# Designing a minibinder against an archaeal acylphosphatase

The target is an archaeal acylphosphatase, a small enzyme that hydrolyzes acyl phosphates.

Target sequence: MKRAEIRVFGDVQGVFYRSFVETRARMNNIVGWVKNESDGSVSIVAEGEDADAERFVKAIQVRDGTRHVERTQVIWSEASGAFSDFKRLH

Starting binder, a helical protein of 93 residues: SNNYYKKLVEKKKDQVLSIMAEELGMTKEEVLEAAKDEESPRADVMRRLIHVGVDGDEEDKEQFKKFLKEMSSKLSDKDRKVLEKIKKKVFAL

Predicted complex (target, then binder):
Amino acid sequence: MKRAEIRVFGDVQGVFYRSFVETRARMNNIVGWVKNESDGSVSIVAEGEDADAERFVKAIQVRDGTRHVERTQVIWSEASGAFSDFKRLH
Amino acid sequence: SNNYYKKLVEKKKDQVLSIMAEELGMTKEEVLEAAKDEESPRADVMRRLIHVGVDGDEEDKEQFKKFLKEMSSKLSDKDRKVLEKIKKKVFAL
Repeated sequence: MKRAEIRVFGDVQGVFYRSFVETRARMNNIVGWVKNESDGSVSIVAEGEDADAERFVKAIQVRDGTRHVERTQVIWSEASGAFSDFKRLH
Repeated sequence: SNNYYKKLVEKKKDQVLSIMAEELGMTKEEVLEAAKDEESPRADVMRRLIHVGVDGDEEDKEQFKKFLKEMSSKLSDKDRKVLEKIKKKVFAL
């Protein structure tokens, strides 16, 4: 199992992006959290099976005319095992 | 399961597109194509309505209601009325 610490930049706040991320996490059996940051970016911690985590990271990099991920930073590490669900932080 | 949740999301998207297609007098394919127009206020509302209808929680729905009120001056009366009707049906799903 692997862990991704993710920072997403672009048109990603005020456009239902955290809910989209939550949906994609559930579709890929990902646990962790998503949070809006004060600088307009979105932070995500994602843990799951290696292939699931990789699919999740690809799935959240959207551009659909409303949401536009311009840049994504990802740090991969071993899963902590600290999470049992995926939640939206405020 | 992962497959169960994927089917739930696909079903929700189909329900949203069906409502939009019926109210706009289009096919679902035409709705998706019309929603791609990055210069159209109606298309912007359509995209956001699909997003909130598929993925949205109650906070997202309240944010969308506020957004639609803000967009009312950029929409024709006809478009505003039909989009309000679509919103009501989508949020009732």

The site runs along a target helix bearing S19, F20, T23, R24, R26 and M27. Around it lie a loop carrying G14 and F16, another running from D64 to R67, a strand with R88, and a second helix with D52 and R55.

Every structure and outcome here comes from a computed view of the interface, and none from a laboratory measurement. Each mutant is compared with the template, the best design so far, and swaps always refer to binder residues.

## 1. E38→Q + R47→K + D55→A

Does E38→Q + R47→K + D55→A make the predicted association less stable? Yes, much less stable, with no reliable pose.

In the template, binder E38 and R47 lie against target G65, and R47 hydrogen-bonds to target T66. Binder D55 rests on target S19, F20 and T23, hydrogen-bonding to T23. Alanine cannot make that bond, and lysine offers fewer bonding geometries than arginine, but the blame cannot be divided among the swaps.

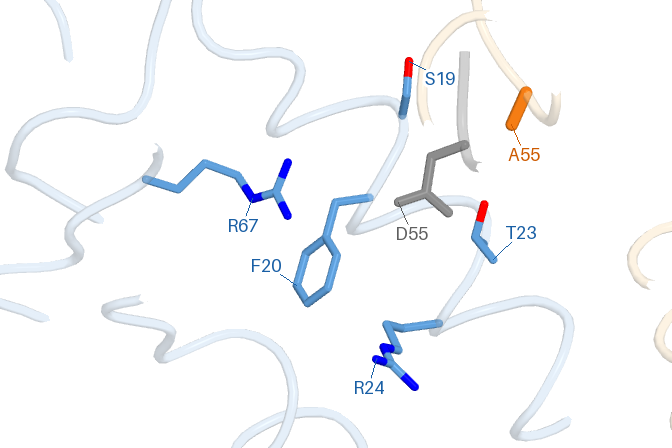
D55→A near target S19, F20, T23, R24 and R67, with the old side chain gray, the new one orange and target residues blue. Each close-up shows one of several predicted models, with close polar atoms joined by dashes; only those that persist from model to model count as bonds in the text.

## 2. E38→L + D55→L

What is the binding verdict on E38→L + D55→L? Very unfavorable: predicted binding is far weaker, and the binder cannot be placed with confidence.

Both swaps trade an acid for a hydrocarbon, one beside target G65 and the other beside target T23. Leucine at 55 gives up the hydrogen bond to T23, a plausible cost, although this mutant does not isolate it.

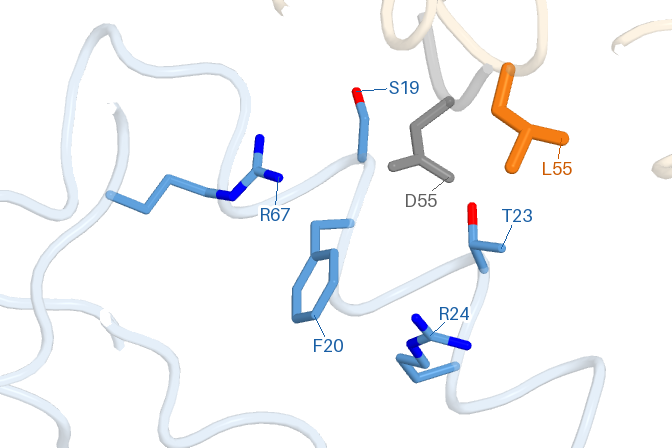
D55→L near target S19, F20, T23, R24 and R67.

## 3. F64→L

Is F64→L a gain, a loss or neutral for predicted binding? A large loss, leaving the pose uncertain.

F64, in the binder's fourth helix, touches target F16. Leucine is still hydrophobic but is smaller and has no ring. This template may depend on that bulk, either against the target or within its own fold.

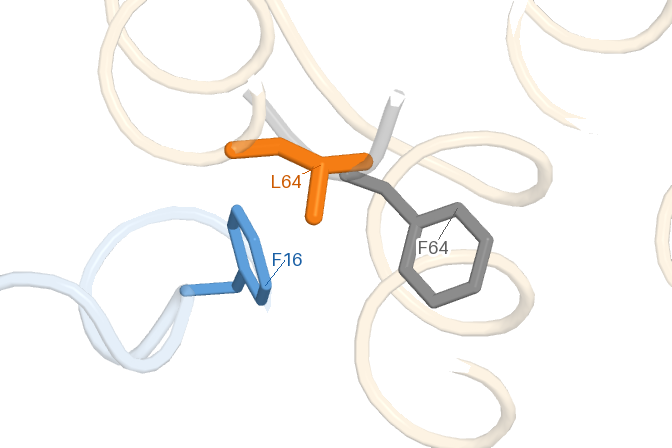
F64→L beside target F16.

## 4. S1→M

If the S1→M mutant were made, would it lose grip on the target? No, its grip is predicted to tighten.

Binder S1 has no lasting contact. M1 leans on target R55, and its backbone hydrogen-bonds to target D52. The longer side chain probably helps settle the binder's tip on this extra patch. Binder Q63 stops packing against target G14, yet the mutant becomes the template.

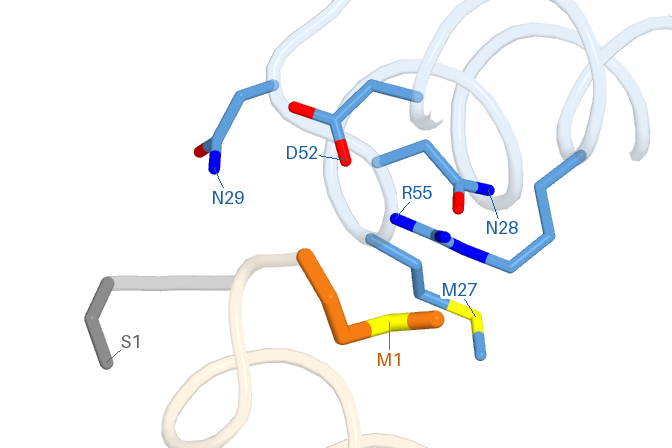
S1→M near target M27, N28, N29, D52 and R55, with the old binder laid onto the new pose.

## 5. N3→K + E38→L + D55→E

In what direction, if any, would N3→K + E38→L + D55→E move predicted binding? Upward, and all three swaps are carried forward.

Binder position 3 stays clear of the target, and L38 sits on target G65 as E38 did. Binder E55 keeps target S19 and F20, and exchanges the T23 contacts for a salt bridge to target R67. Binder Q63 also regains its packing on target G14.

Glutamate's extra reach is an attractive explanation, though unproven in a combined change. Since L38 is acceptable here, suspicion for mutant 2 falls more on L55.

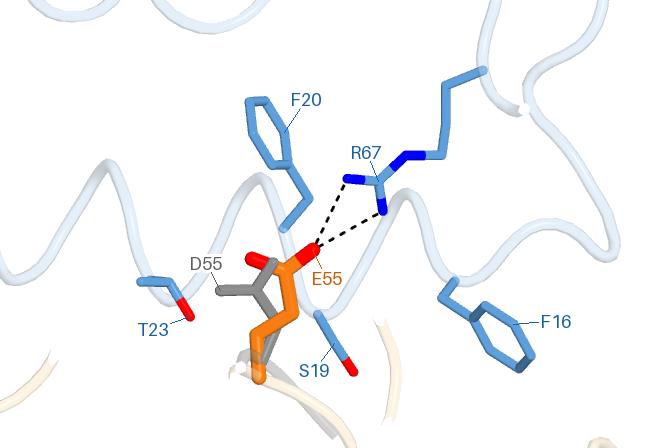
D55→E among target F16, S19, F20, T23 and R67.

## 6. L38→M

How would L38→M change the binder's engagement with the target? It is predicted to weaken engagement.

Either side chain reaches target G65 from a binder loop, but with methionine, binder R47 no longer packs on that glycine. Glycine presents little beyond backbone, and a flexible methionine may hold this corner together less well than a branched leucine.

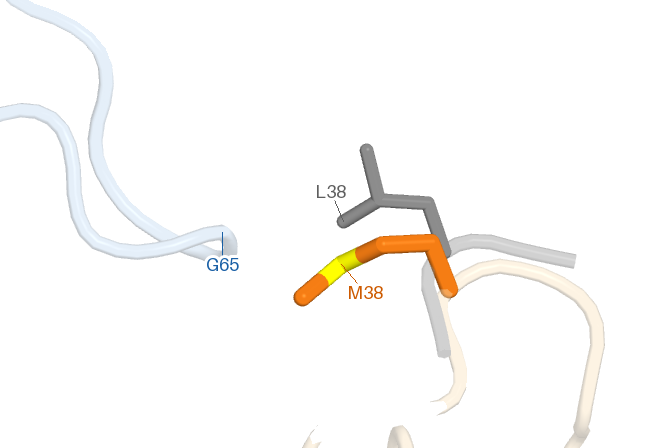
L38→M beside target G65.

## 7. K6→V

Does K6→V make the predicted association less stable? No, it becomes more stable, and V6 joins the template.

Position 6, in the binder's first helix, meets target M27 before and after, while binder M1 loses a contact it has with M27 in the template. A compact, uncharged valine probably suits methionine's oily surface better than lysine does.

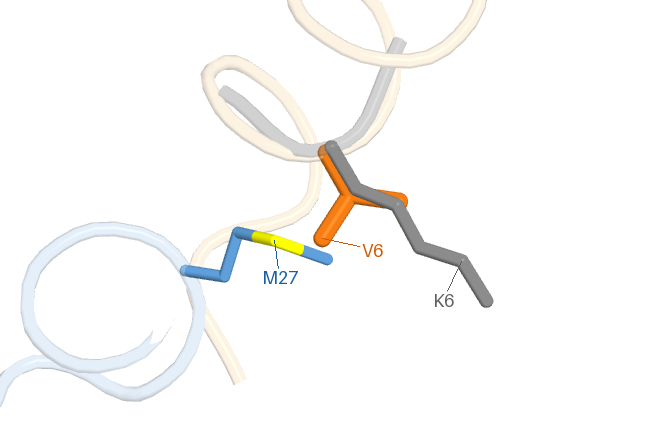
K6→V beside target M27.

## 8. F64→D

What is the binding verdict on F64→D? Strongly unfavorable: predicted binding is much weaker, and the binder adopts a different pose.

By now binder F64 only grazes target F16, and aspartate makes no persistent target contact. So faint a contact hardly explains the result. A charge here may instead disturb the binder's own hydrophobic packing.

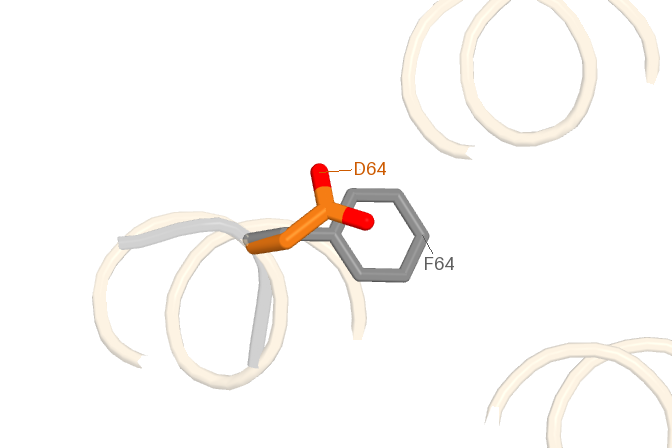
F64→D, with the old binder laid onto the new pose and no target residue close enough to draw.

## 9. E55→Y

Does E55→Y count as a gain, a loss or neutral? The prediction is a large loss.

In the current template, binder E55 lies on target S19, F20 and T23 and forms salt bridges with target R24 and R67. Tyrosine keeps the packing but neither bridge. Binder L38 also leaves target G65, and binder H51 loses its hydrogen bond to target T66. Covering this surface seems insufficient without a negative charge.

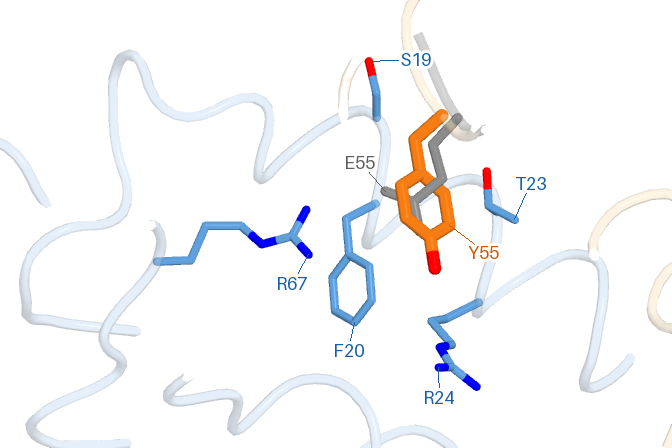
E55→Y among target S19, F20, T23, R24 and R67.

## 10. D60→Y

Would the D60→Y mutant lose grip on the target? Yes, its modelled grip loosens greatly, and no dependable pose remains.

From the binder's fourth helix, D60 touches target F16, hydrogen-bonds to target S19 and forms a salt bridge with target R88. Tyrosine removes the charge and probably crowds a space suited to a short acid.

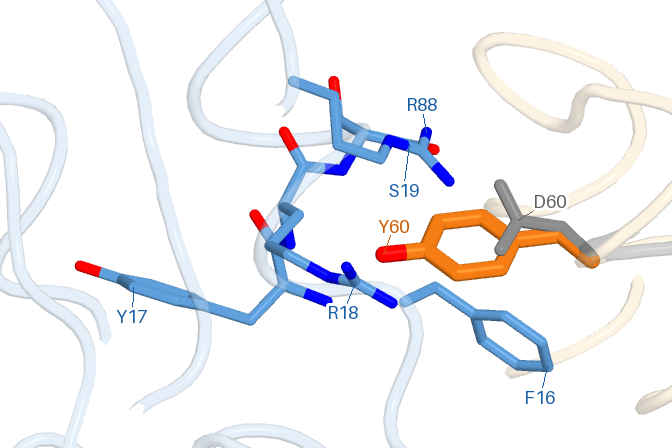
D60→Y laid onto the earlier design's pose, near target F16, Y17, R18, S19 and R88.

## 11. R47→A

Which way, if at all, would R47→A move predicted binding? Steeply downward.

R47 extends from the binder's third helix to lie on target G65, whereas alanine merely brushes target T66. The long side chain seems necessary to reach this loop. Mutant 1 is consistent with a need for arginine, though its other swaps leave the case of lysine open.

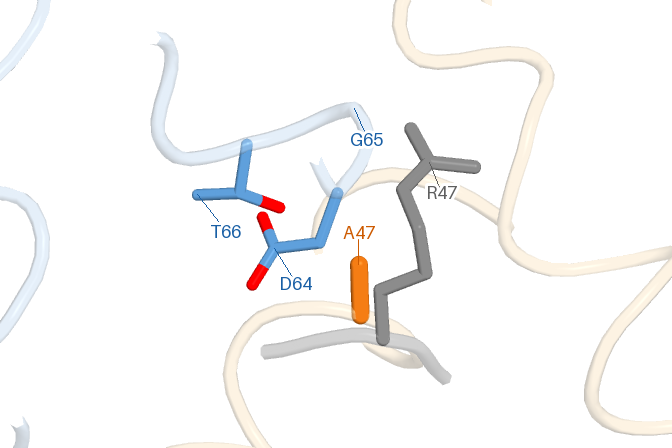
R47→A near target D64, G65 and T66.

## 12. H51→N

How would H51→N change engagement with the target? Predicted engagement weakens.

Binder H51, a helical turn beyond R47, packs against and hydrogen-bonds to both target T66 and R67. Asparagine keeps only the R67 interactions, and binder E55 slips off target T23. The histidine ring apparently spans the loop in a way the smaller amide cannot.

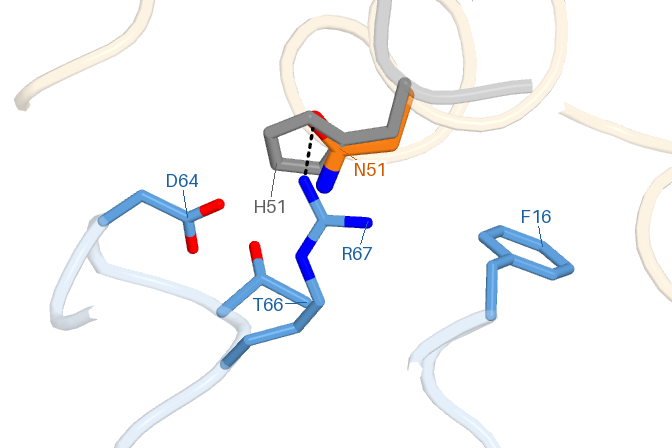
H51→N near target F16, D64, T66 and R67.

## 13. E55→N

Does E55→N make the association less stable? Yes, it is computed to be less stable, though the drop is smaller than with tyrosine.

Binder N55 touches target S19 and T23 and hydrogen-bonds to T23, but gives up target F20 and the bridges to R24 and R67. Binder H51 gains contact with target F16 while losing its bond to T66. A neutral hydrogen bond seems only partial compensation for the acid.

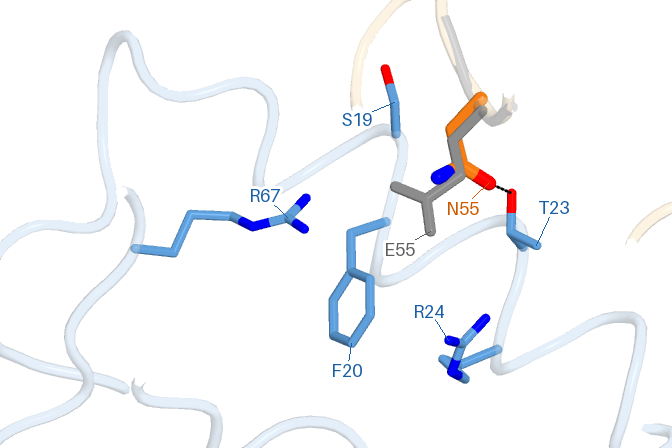
E55→N among target S19, F20, T23, R24 and R67.

## 14. Y5→G

What is the binding verdict on Y5→G? Very unfavorable: predicted binding falls sharply, with no trustworthy pose.

Y5, on the binder's first helix, lies across target T23, R26 and M27. Glycine removes that whole packing surface and also tends to destabilize helices. Either effect could contribute.

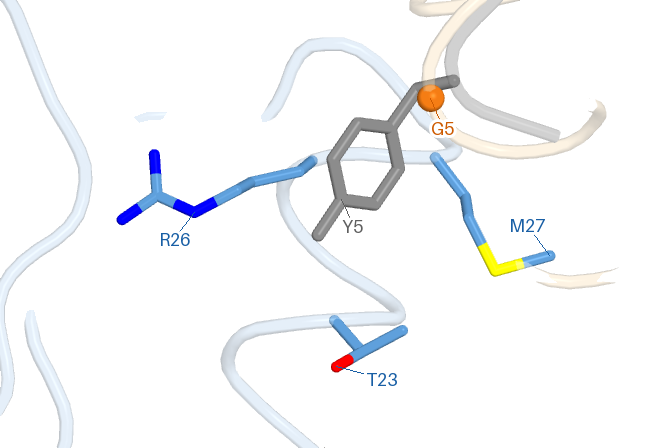
Y5→G laid onto the earlier design's pose, near target T23, R26 and M27.

## 15. Y5→F

Is Y5→F a gain, a loss or neutral? Neutral in the prediction, so the template keeps Y5.

Phenylalanine covers the same target residues, T23, R26 and M27. Alongside the glycine result, this suggests that the ring does the work and the hydroxyl is dispensable.

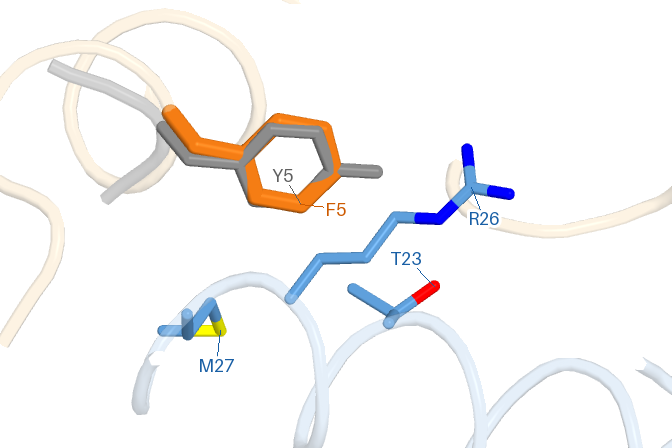
Y5→F against target T23, R26 and M27.

## 16. N2→F + V9→T + E55→A

Would N2→F + V9→T + E55→A cost the binder its grip? Yes, the predicted grip is far looser and the placement unresolved.

Binder N2 touches target M27 and shares a backbone hydrogen bond with it, and binder V9 sits on target T23 and M27. The swaps add bulk at the first spot and polarity at the second, while removing E55's salt bridges. That last change fits the earlier losses at 55, but the individual costs are unknown.

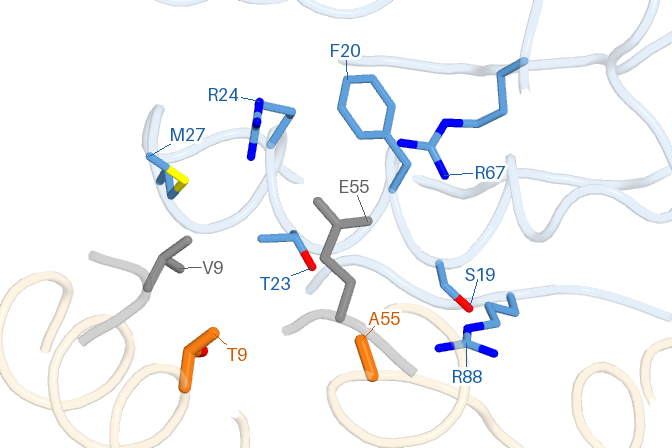
E55→A + V9→T near target S19, F20, T23, R24, M27, R67 and R88.

## 17. F64→L + F67→Y

In what direction, if any, would F64→L + F67→Y move predicted binding? Upward, and the pair enters the template.

Binder L64 only skims target F16, as F64 does, and binder position 67 has no stable target contact with either ring. The contacts do not explain the gain.

Recall that F64→L alone fares very poorly in the starting design. Y67 may compensate within the binder, or the swaps accepted since may make leucine tolerable. An outcome on one template need not transfer to another.

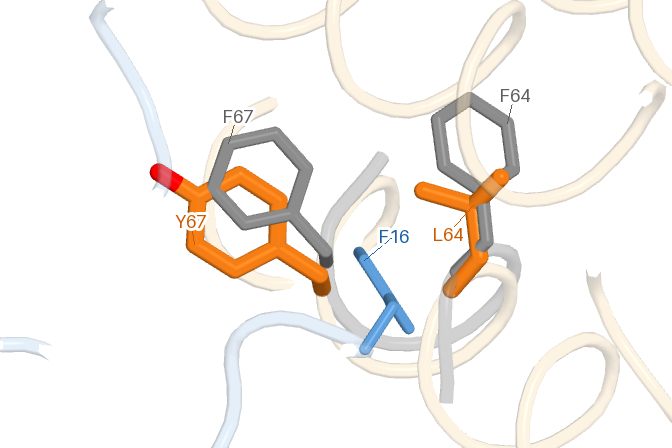
F64→L + F67→Y, with target F16 drawn.

## 18. Y5→K + D57→S

How would Y5→K + D57→S change engagement with the target? It greatly weakens predicted engagement, and no convincing pose emerges.

Lysine replaces the binder ring lying on target T23, R26 and M27, and could bring a positive charge near R26. Serine cannot keep the salt bridge from binder loop residue D57 to target R88. Both are plausible costs, and this mutant cannot separate them.

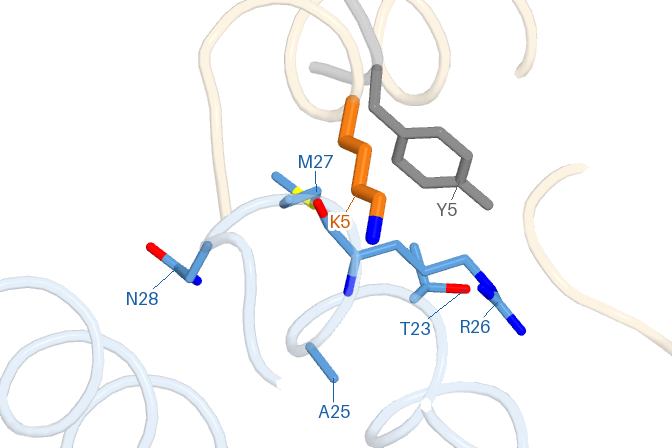
Y5→K laid onto the earlier design's pose, near target T23, A25, R26, M27 and N28.

## The resulting design

The best design is mutant 17, which carries S1→M + N3→K + K6→V + E38→L + D55→E + F64→L + F67→Y. Its predicted binding is far better than the starting design's, and its interface is modelled with confidence.

Final sequence: MNKYYVKLVEKKKDQVLSIMAEELGMTKEEVLEAAKDLESPRADVMRRLIHVGVEGDEEDKEQLKKYLKEMSSKLSDKDRKVLEKIKKKVFAL

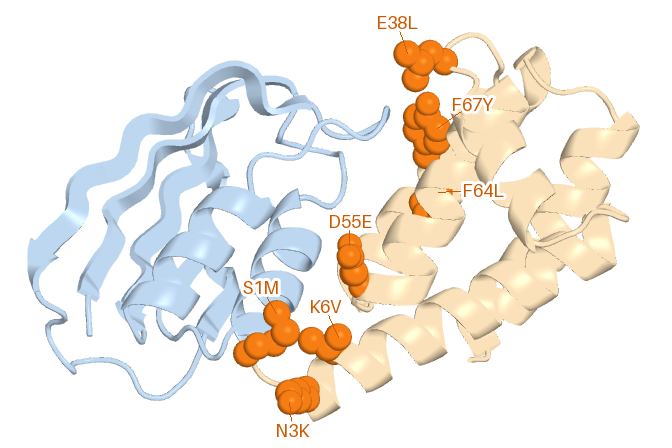
The whole final complex, with the target pale blue, the binder pale orange and side chains that differ from the start as orange spheres.

## What this target wants from a binder

Along the target's T23, R26 and M27, the predictions favor hydrophobic cover: an aromatic ring at binder position 5, either tyrosine or phenylalanine, and valine over lysine at 6. Binder V9 shares this patch, though it is never tested alone. Methionine at 1 extends the interface to target D52 and R55.

Facing the target's arginines, they favor acids. Binder E55 bridges to target R24 and R67, while binder D57, E59 and D60 gather around target R88. The single-swap evidence comes from positions 55 and 60.

At the target's G65–R67 loop, they favor arginine at binder 47, histidine at 51, and leucine over methionine at 38. Target F16 is covered by binder R48, V52, D60 and Q63, of which only D60 is tested.

The predictions argue against removing the ring at 5, neutralizing 55, putting a bulky aromatic at 60, or shortening 47 or 51. Binder position 64 appears best kept hydrophobic, with leucine supported only alongside Y67 on the later template.